A methionine, set in a helix among hydrophobic neighbours, is the most distinctive residue of this site on YhbY, a ribosome assembly RNA-binding protein from a Marinimicrobia bacterium. The binder is a 112-residue nanobody. All structures and effects on binding described here are computed predictions, not laboratory measurements.

Target sequence: MNLTSKQRKFLKSKAHHLKPKVLIGKNNISEGVISSIDDSLNTNELIKVRFHEGKVTEDRKKMLADSLKCQVVGCIGKILILFRQNQDKDKQKIKI

Starting nanobody: EVQLVESGGGLVQAGGSLRLSCVASGIGFPFRHAAWYRQPPGNERDWVATIFGPTIFAADSVKGRFTVSRDNAKNTLYLQMNSLEPEDTATYYCWDILFNIWGQGTLVTVSS

Co-folded model of the target and the binder:
């Protein structure tokens, strides 16, 4: 799933007022954190994830996108905006 | 010195199998969080699979054919590749995510 520039701008706009759903602590991304992100994407489709410290590198963004089959909408400082539309059309909350 | 070294690549006929190994030296408890990536000739590096503790994620293209495992006693990460297809031809790289260290790669060529 690849987002167009228009879709990306739309999703950034919808994400503007969101508070981070998942906080990633100083000990890096763990199995528990991955499970929390997966659950949050299933529930909300569009979420913010905040890293407590450390850089959000391109490798780390790619690894999250690949592993969770989600899209990186944007990154502002230590906040990553993730999107994964529900595959069940009846459960989809965000139309792109 | 911290180092990851892949091995086990080579030429194999379509339908065949290979097991790749990635041996770590110079770090304690490698491969807690690790991944395999591959780079087909003339293309970008593609994700193959990730292991986080006991949990494994795999690309749809290799699901059911490739298996990731590790042997903590040997500091080794494995990629078992079955039912190989010509499209699996690539240089395969291991990555220790926690320590952010990549291996140098091992070439796998699958002939039709």
């Amino acid at each position: 799933m690849n987002l167009t520039s228009k879709q990306r701008k739309f999703l950034k706009s919808k994400a503007h007022h969101l508070k981070p759903k998942v906080l990633i602590g100083k000990n890096n991304i763990s199995e528990g954190v991955i499970s929390s992100i997966d659950d949050s994407l299933n529930t909300n489709e569009l979420i913010k994830v905040r890293f407590h410290e450390g850089k959000v590198t391109e490798d780390r963004k790619k690894m999250l996108a690949d592993s969770l089959k989600c899209q990186v909408v944007g990154c502002i400082g230590k906040i990553l905006i993730l999107f994964r539309q529900n595959q069940d059309k009846d459960k989809q909350k965000i139309k792109i | 010195e911290v180092q990851l070294v892949e091995s086990g690549g080579g030429l194999v006929q379509a339908g065949g199998s290979l097991r790749l190994s990635c041996v770590a030296s110079g770090i304690g408890f490698p491969f807690r969080h690790a991944a395999w990536y591959r780079q087909p000739p003339g293309n970008e590096r593609d994700w193959v699979a990730t292991i986080f503790g006991p949990t494994i994620f795999a690309a749809d293209s290799v699901k059911g054919r490739f298996t990731v495992s590790r042997d903590n006693a040997k500091n080794t990460l494995y990629l078992q590749m079955n039912s190989l297809e010509p499209e699996d031809t690539a240089t395969y790289y291991c990555w220790d995510i926690l320590f952010n260290i990549w291996g140098q790669g091992t070439l796998v060529t699958v002939s039709s």

Numbering is sequential along each chain, not by an antibody scheme. Mutations always belong to the binder, and target residues are marked as such.

Initially, binder F52, W95 and I97 surround that methionine, target M63. CDR2 also reaches target I29, E31, I34 and S67, while the framework meets target K62, D66 and K69. Each design is built from, and compared with, the best so far, called the incumbent.

## Design 1

With G28->I and R32->H in CDR1, F52->I in CDR2 and L98->E in CDR3, predicted binding is reduced. Of the original residues, only F52 makes substantial contact, against target I29, I34 and M63. The variant has no reliable pose, so the cause cannot be traced, and the starting sequence stays.

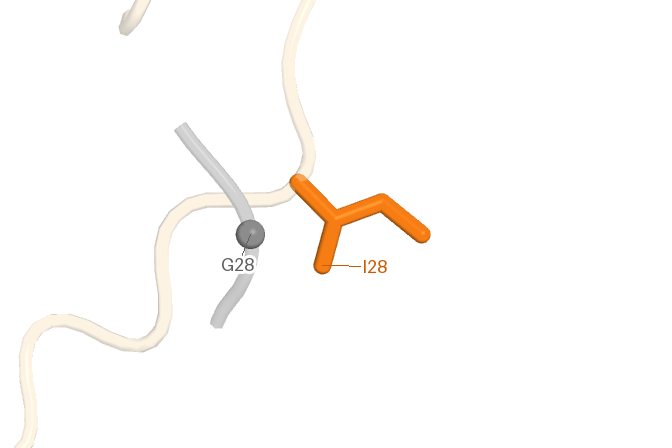
G28->I on the incumbent's pose, with no target residue near enough to draw; close-ups show old side chains in gray, new ones in orange and target residues in blue. Throughout, dashed lines are the polar contacts of just the one model drawn; the text counts only contacts that most of the models share.

## Design 2

The CDR3 mutations I97->W and N100->E have a large positive predicted effect. I97 touches only target M63, whereas W97 spreads across target I29, F51, R60, M63 and L64 and forms a backbone hydrogen bond to target R60. N100 merely grazes target D59, but E100 makes a salt bridge with target R60 and a hydrogen bond to target T57. Hydrophobic burial and charge pairing plausibly both contribute. Both mutations are carried forward.

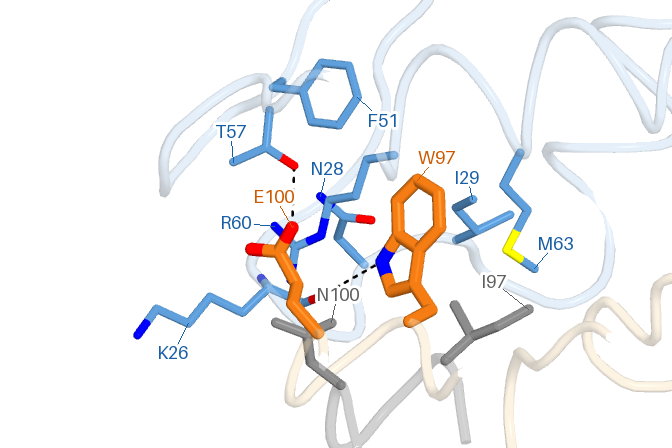
I97->W and N100->E with target I29, F51, T57, R60 and M63.

## Design 3

Combining F52->I with R98 in place of leucine (L98->R) is predicted to improve binding. I52 keeps the phenylalanine's contacts with target I29, I34 and M63 but gives up target L64. R98, like the leucine, lies against target N27 and bonds through its backbone to target R60. These contacts do not explain the gain. This design becomes the incumbent.

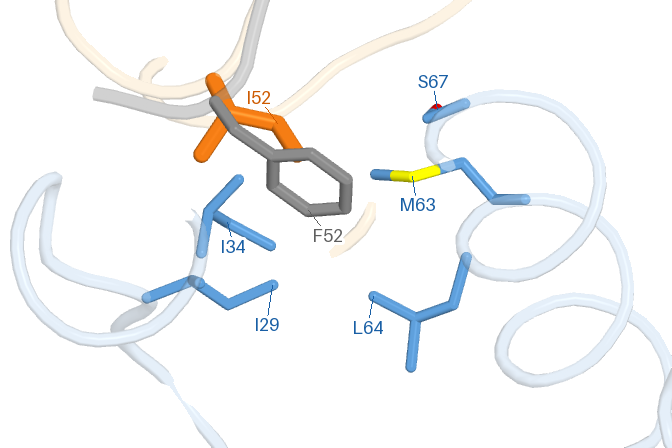
F52->I with target I29, I34, M63, L64 and S67.

## Design 4

Computed binding goes down sharply with F57->I in CDR2. The phenylalanine rests on target I34 and S67, while the isoleucine meets only target K69, and binder I52 loses target I29. A short, branched side chain may be unable to span this stretch of surface. F57 is retained.

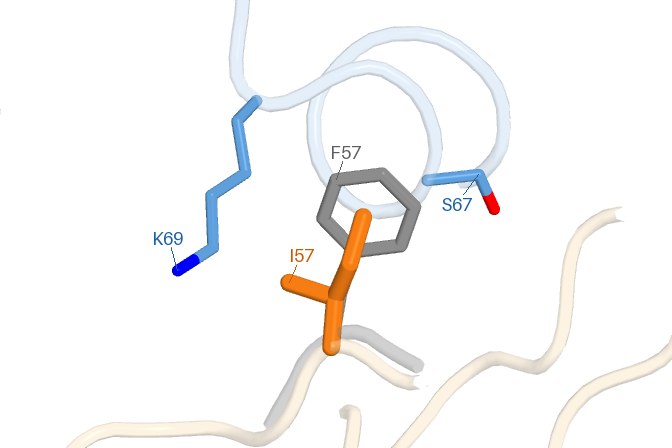
F57->I with target S67 and K69, the old binder overlaid on the new pose.

## Design 5

E100->Y is predicted to impair binding severely, and no dependable pose emerges. Tyrosine cannot reproduce the glutamate's salt bridge with target R60, and its ring may fit poorly beside target T57. This single mutation suggests that the acid matters, and E100 stays.

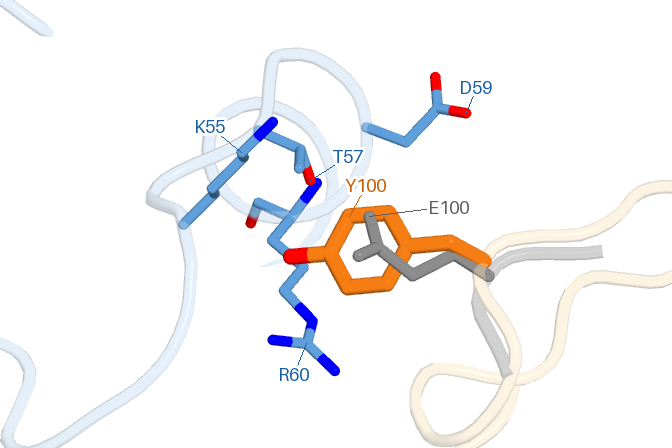
E100->Y on the incumbent's pose, with target K55, T57, D59 and R60.

## Design 6

T50->D in CDR2, together with R98->L, is far inferior by the score and is rejected. The model cannot place this variant with confidence. T50 normally hydrogen-bonds to target S67 and touches target M63. Since leucine at 98 is tolerated in design 2, the likelier problem is a charged aspartate buried beside the methionine.

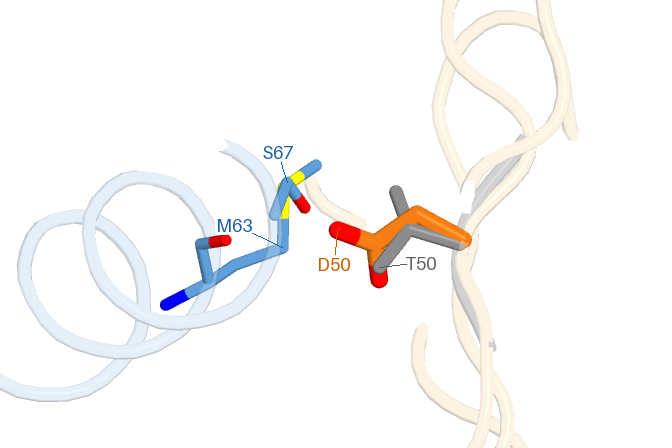
T50->D on the incumbent's pose, with target M63 and S67.

## Design 7

For R32->K with E100->K, the predicted effect is strongly negative. The pose is again undetermined. R32 only brushes target N28, and lysine preserves its charge. At position 100, however, a positive charge replaces the partner of target R60, making repulsion a plausible cause. Neither mutation is kept.

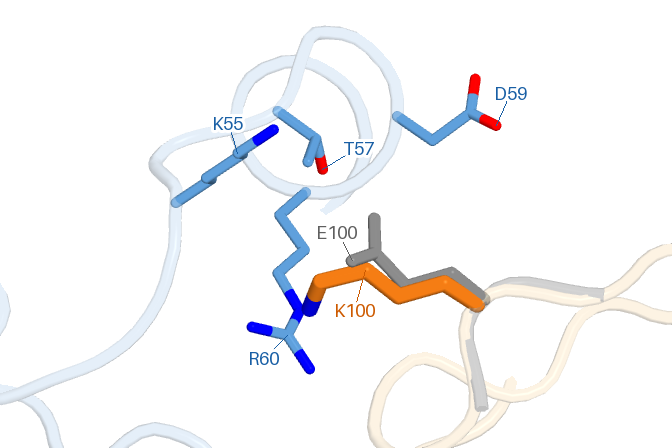
E100->K on the incumbent's pose, with target K55, T57, D59 and R60.

## Design 8

Predicted binding is greatly reduced by H33->K in CDR1 and F57->W in CDR2. H33 hydrogen-bonds to target N28 and the backbone of target I29, while F57 covers target I34 and S67. Lysine may bring charge too near the hydrophobic patch, or tryptophan may be too bulky; without a credible pose, this remains open. The incumbent stands.

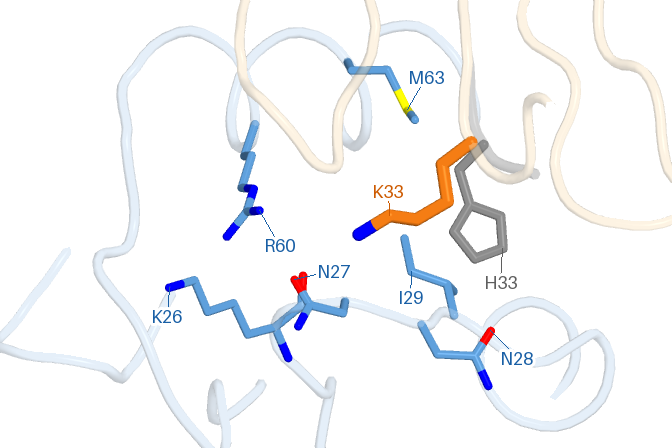
H33->K on the incumbent's pose, with target N28, I29, R60 and M63.

## Design 9

With H33->F alone, computed binding goes up. The histidine's hydrogen bonds disappear, and the phenylalanine settles against target I29, I34, M63 and L64. Binder I52 gains contact with target S30 and E31. Covering the nonpolar patch appears to be worth more than the lost polar bonds, and F33 is carried forward.

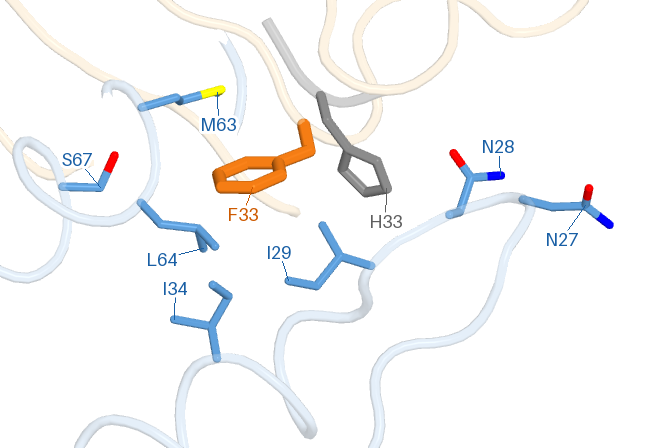
H33->F with target N28, I29, I34, M63 and L64.

## Design 10

The CDR2 mutation A58->Y has a large negative predicted effect. Either residue bonds to target K69 through its backbone, so the ring adds no contact. The pose shifts, however: binder F33 leaves target M63 and L64, and binder Y37 leaves target K62. The harm therefore seems indirect, and the mutation is dropped.

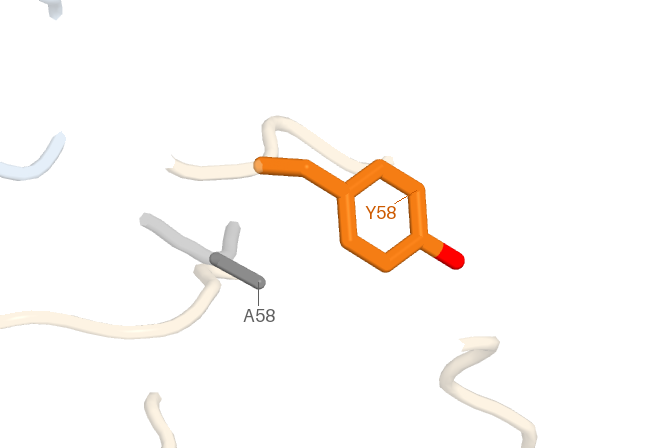
A58->Y, with no target residue near enough to draw.

## Design 11

F57->R leaves predicted binding essentially unchanged. The ring's contacts with target I34 and S67 give way to a salt bridge with target D38 and a hydrogen bond to the backbone of target S67. Polar interactions apparently compensate for the lost packing. The incumbent keeps F57.

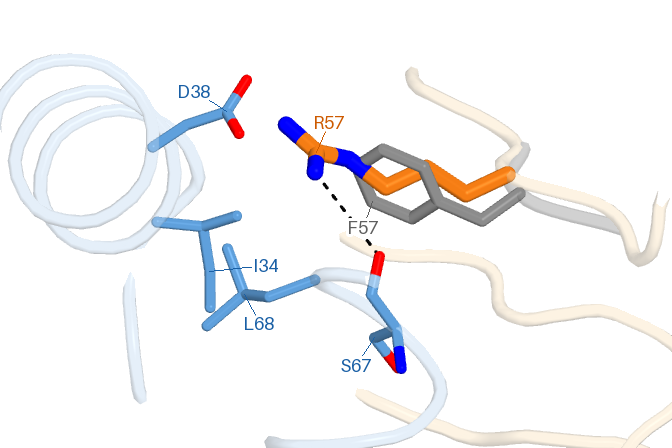
F57->R with target I34, D38, S67 and L68.

## Design 12

Together, T50->L and I52->Y are predicted to impair binding substantially. Leucine still touches target S67 but cannot hydrogen-bond to it, and tyrosine keeps target E31 and I34 while losing target S30. Binder W47 also withdraws from target S67 and K69. Two larger side chains may crowd the interface, and neither is adopted.

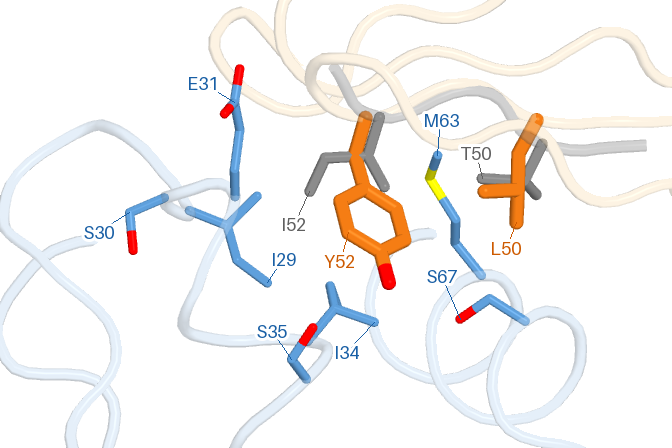
T50->L and I52->Y with target S30, E31, I34, M63 and S67.

## Design 13

With A34->M in CDR1 and P54->S, F57->R and A58->Y in CDR2, predicted binding is improved. S54 replaces proline's packing on target E31 with side-chain and backbone hydrogen bonds. R57 again pairs with target D38, Y58 keeps the backbone bond to target K69, and M34, like alanine, scarcely reaches target M63. Binder W97 gains contacts with target G25 and K26.

Alone, F57->R is neutral and A58->Y strongly unfavorable in the predictions, so context evidently matters, and no single mutation can be credited. All four enter the incumbent.

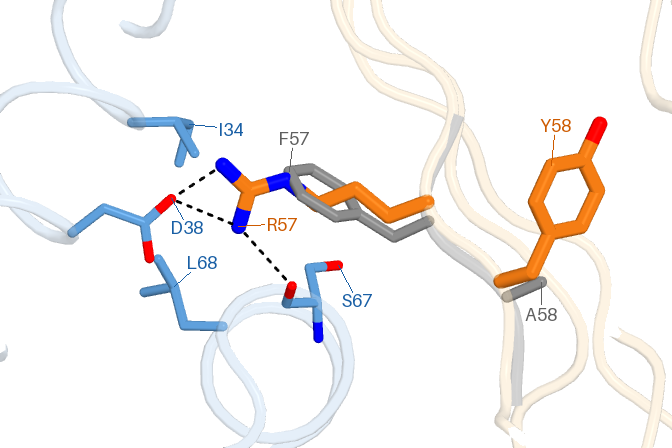
F57->R and A58->Y with target I34, D38, S67 and L68.

## Design 14

Computed binding goes down steeply with T50->S and G53->W. S50 bonds to the backbone of target S67, and W53 reaches target S35, where glycine only skims target E31. The pose moves, pulling binder F33 off target I29 and M63. Tryptophan's bulk may be responsible, though it is not tested separately. Both mutations are discarded.

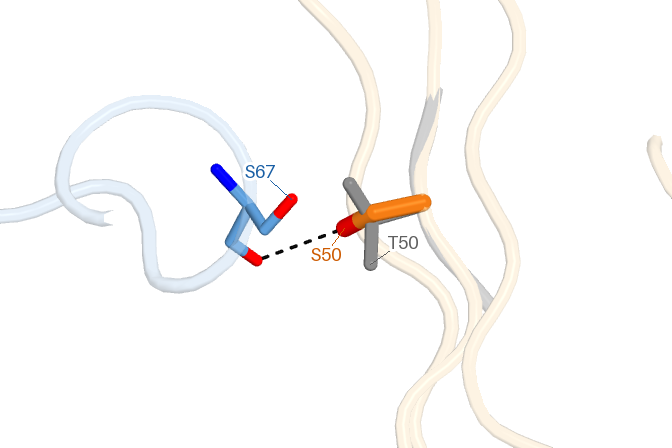
T50->S with target S67, the old binder overlaid on the new pose.

## Design 15

Y58->W with R98->I is about level with the incumbent by the score. Both positions keep their backbone hydrogen bonds, to target K69 and R60 respectively. I98 trades arginine's hydrogen bond to target N27 for packing on target K26. The backbone seems to do most of the work here, and the incumbent is unchanged.

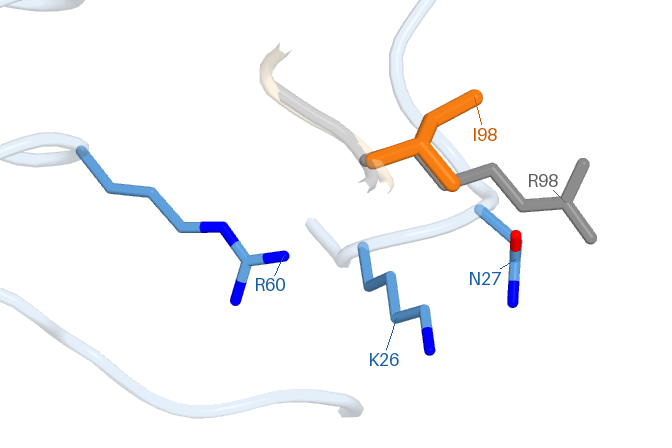
R98->I with target K26, N27 and R60.

## Design 16

The predicted effect of F33->N, I52->F, R57->N and E100->L is strongly negative. N33 abandons the hydrophobic patch for target E31, and F52 moves toward target S67 and L68. N57 and L100 forfeit the salt bridges to target D38 and R60. The pose shifts, and binder Y37 loses its bond to target D66. These losses cannot be ranked individually, and the design is rejected.

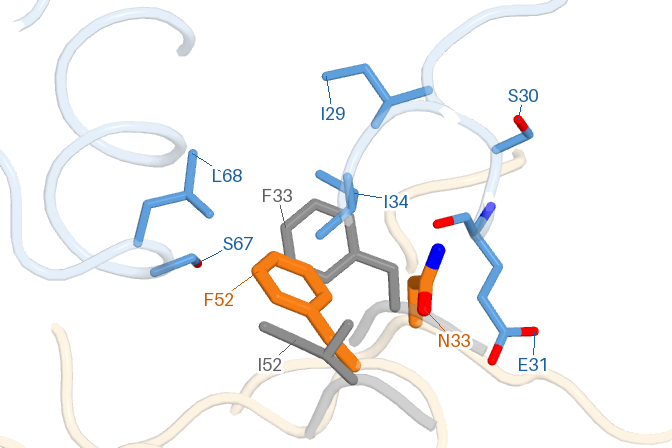
F33->N and I52->F with target I29, E31, I34, S67 and L68, the old binder overlaid on the new pose.

## Design 17

R98->V makes little difference to predicted binding. Like isoleucine, valine loses the bond to target N27, rests on target K26 and preserves the backbone bond to target R60. This supports a permissive side-chain position, and R98 remains.

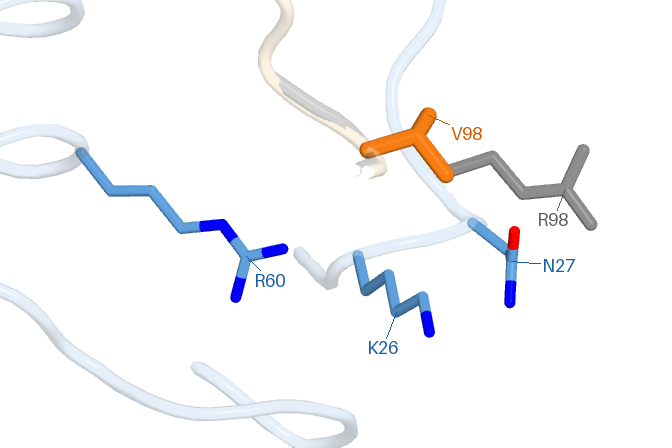
R98->V with target K26, N27 and R60.

## The resulting design and the target's preferences

Design 13 is the best overall, with a confidently modelled interface and far better predicted binding than the start. It carries H33->F, A34->M, F52->I, P54->S, F57->R, A58->Y, I97->W, L98->R and N100->E.

Final nanobody: EVQLVESGGGLVQAGGSLRLSCVASGIGFPFRFMAWYRQPPGNERDWVATIIGSTIRYADSVKGRFTVSRDNAKNTLYLQMNSLEPEDTATYYCWDWRFEIWGQGTLVTVSS

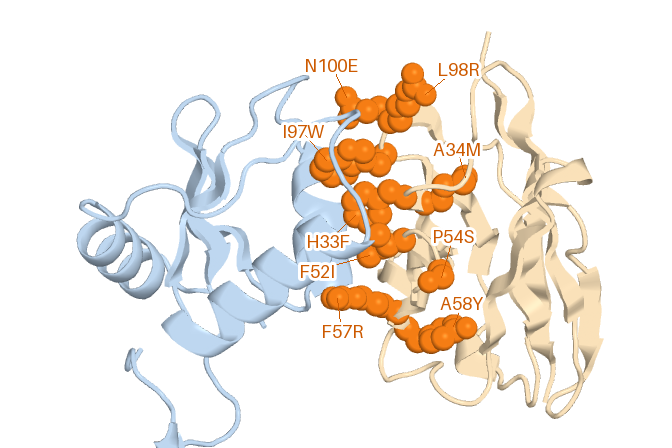
The final complex, with the target in pale blue, the binder in pale orange and side chains that differ from the start as orange spheres.

The predictions favor aromatic residues at binder positions 33 and 97, covering the hydrophobic patch around target I29, I34 and M63, with isoleucine at 52 alongside. Around this core, they favor glutamate at 100 facing target R60, threonine at 50 bonding to target S67, and small hydrogen-bonding residues at 54 and 55 beside target E31. Position 57 accepts phenylalanine for packing or arginine for target D38. Binder Y37, W47, D60 and W95 supply further contacts but are never varied.

Positions 58 and 98 bond through their backbones and allow some variety, although a large residue at 58 depends on its context. The predictions argue against removing the acid at 100 or placing isoleucine at 57. Less certainly, because these mutations come in combinations, they disfavor lysine or asparagine at 33, charge at 50, and added bulk at 50, 52 or 53.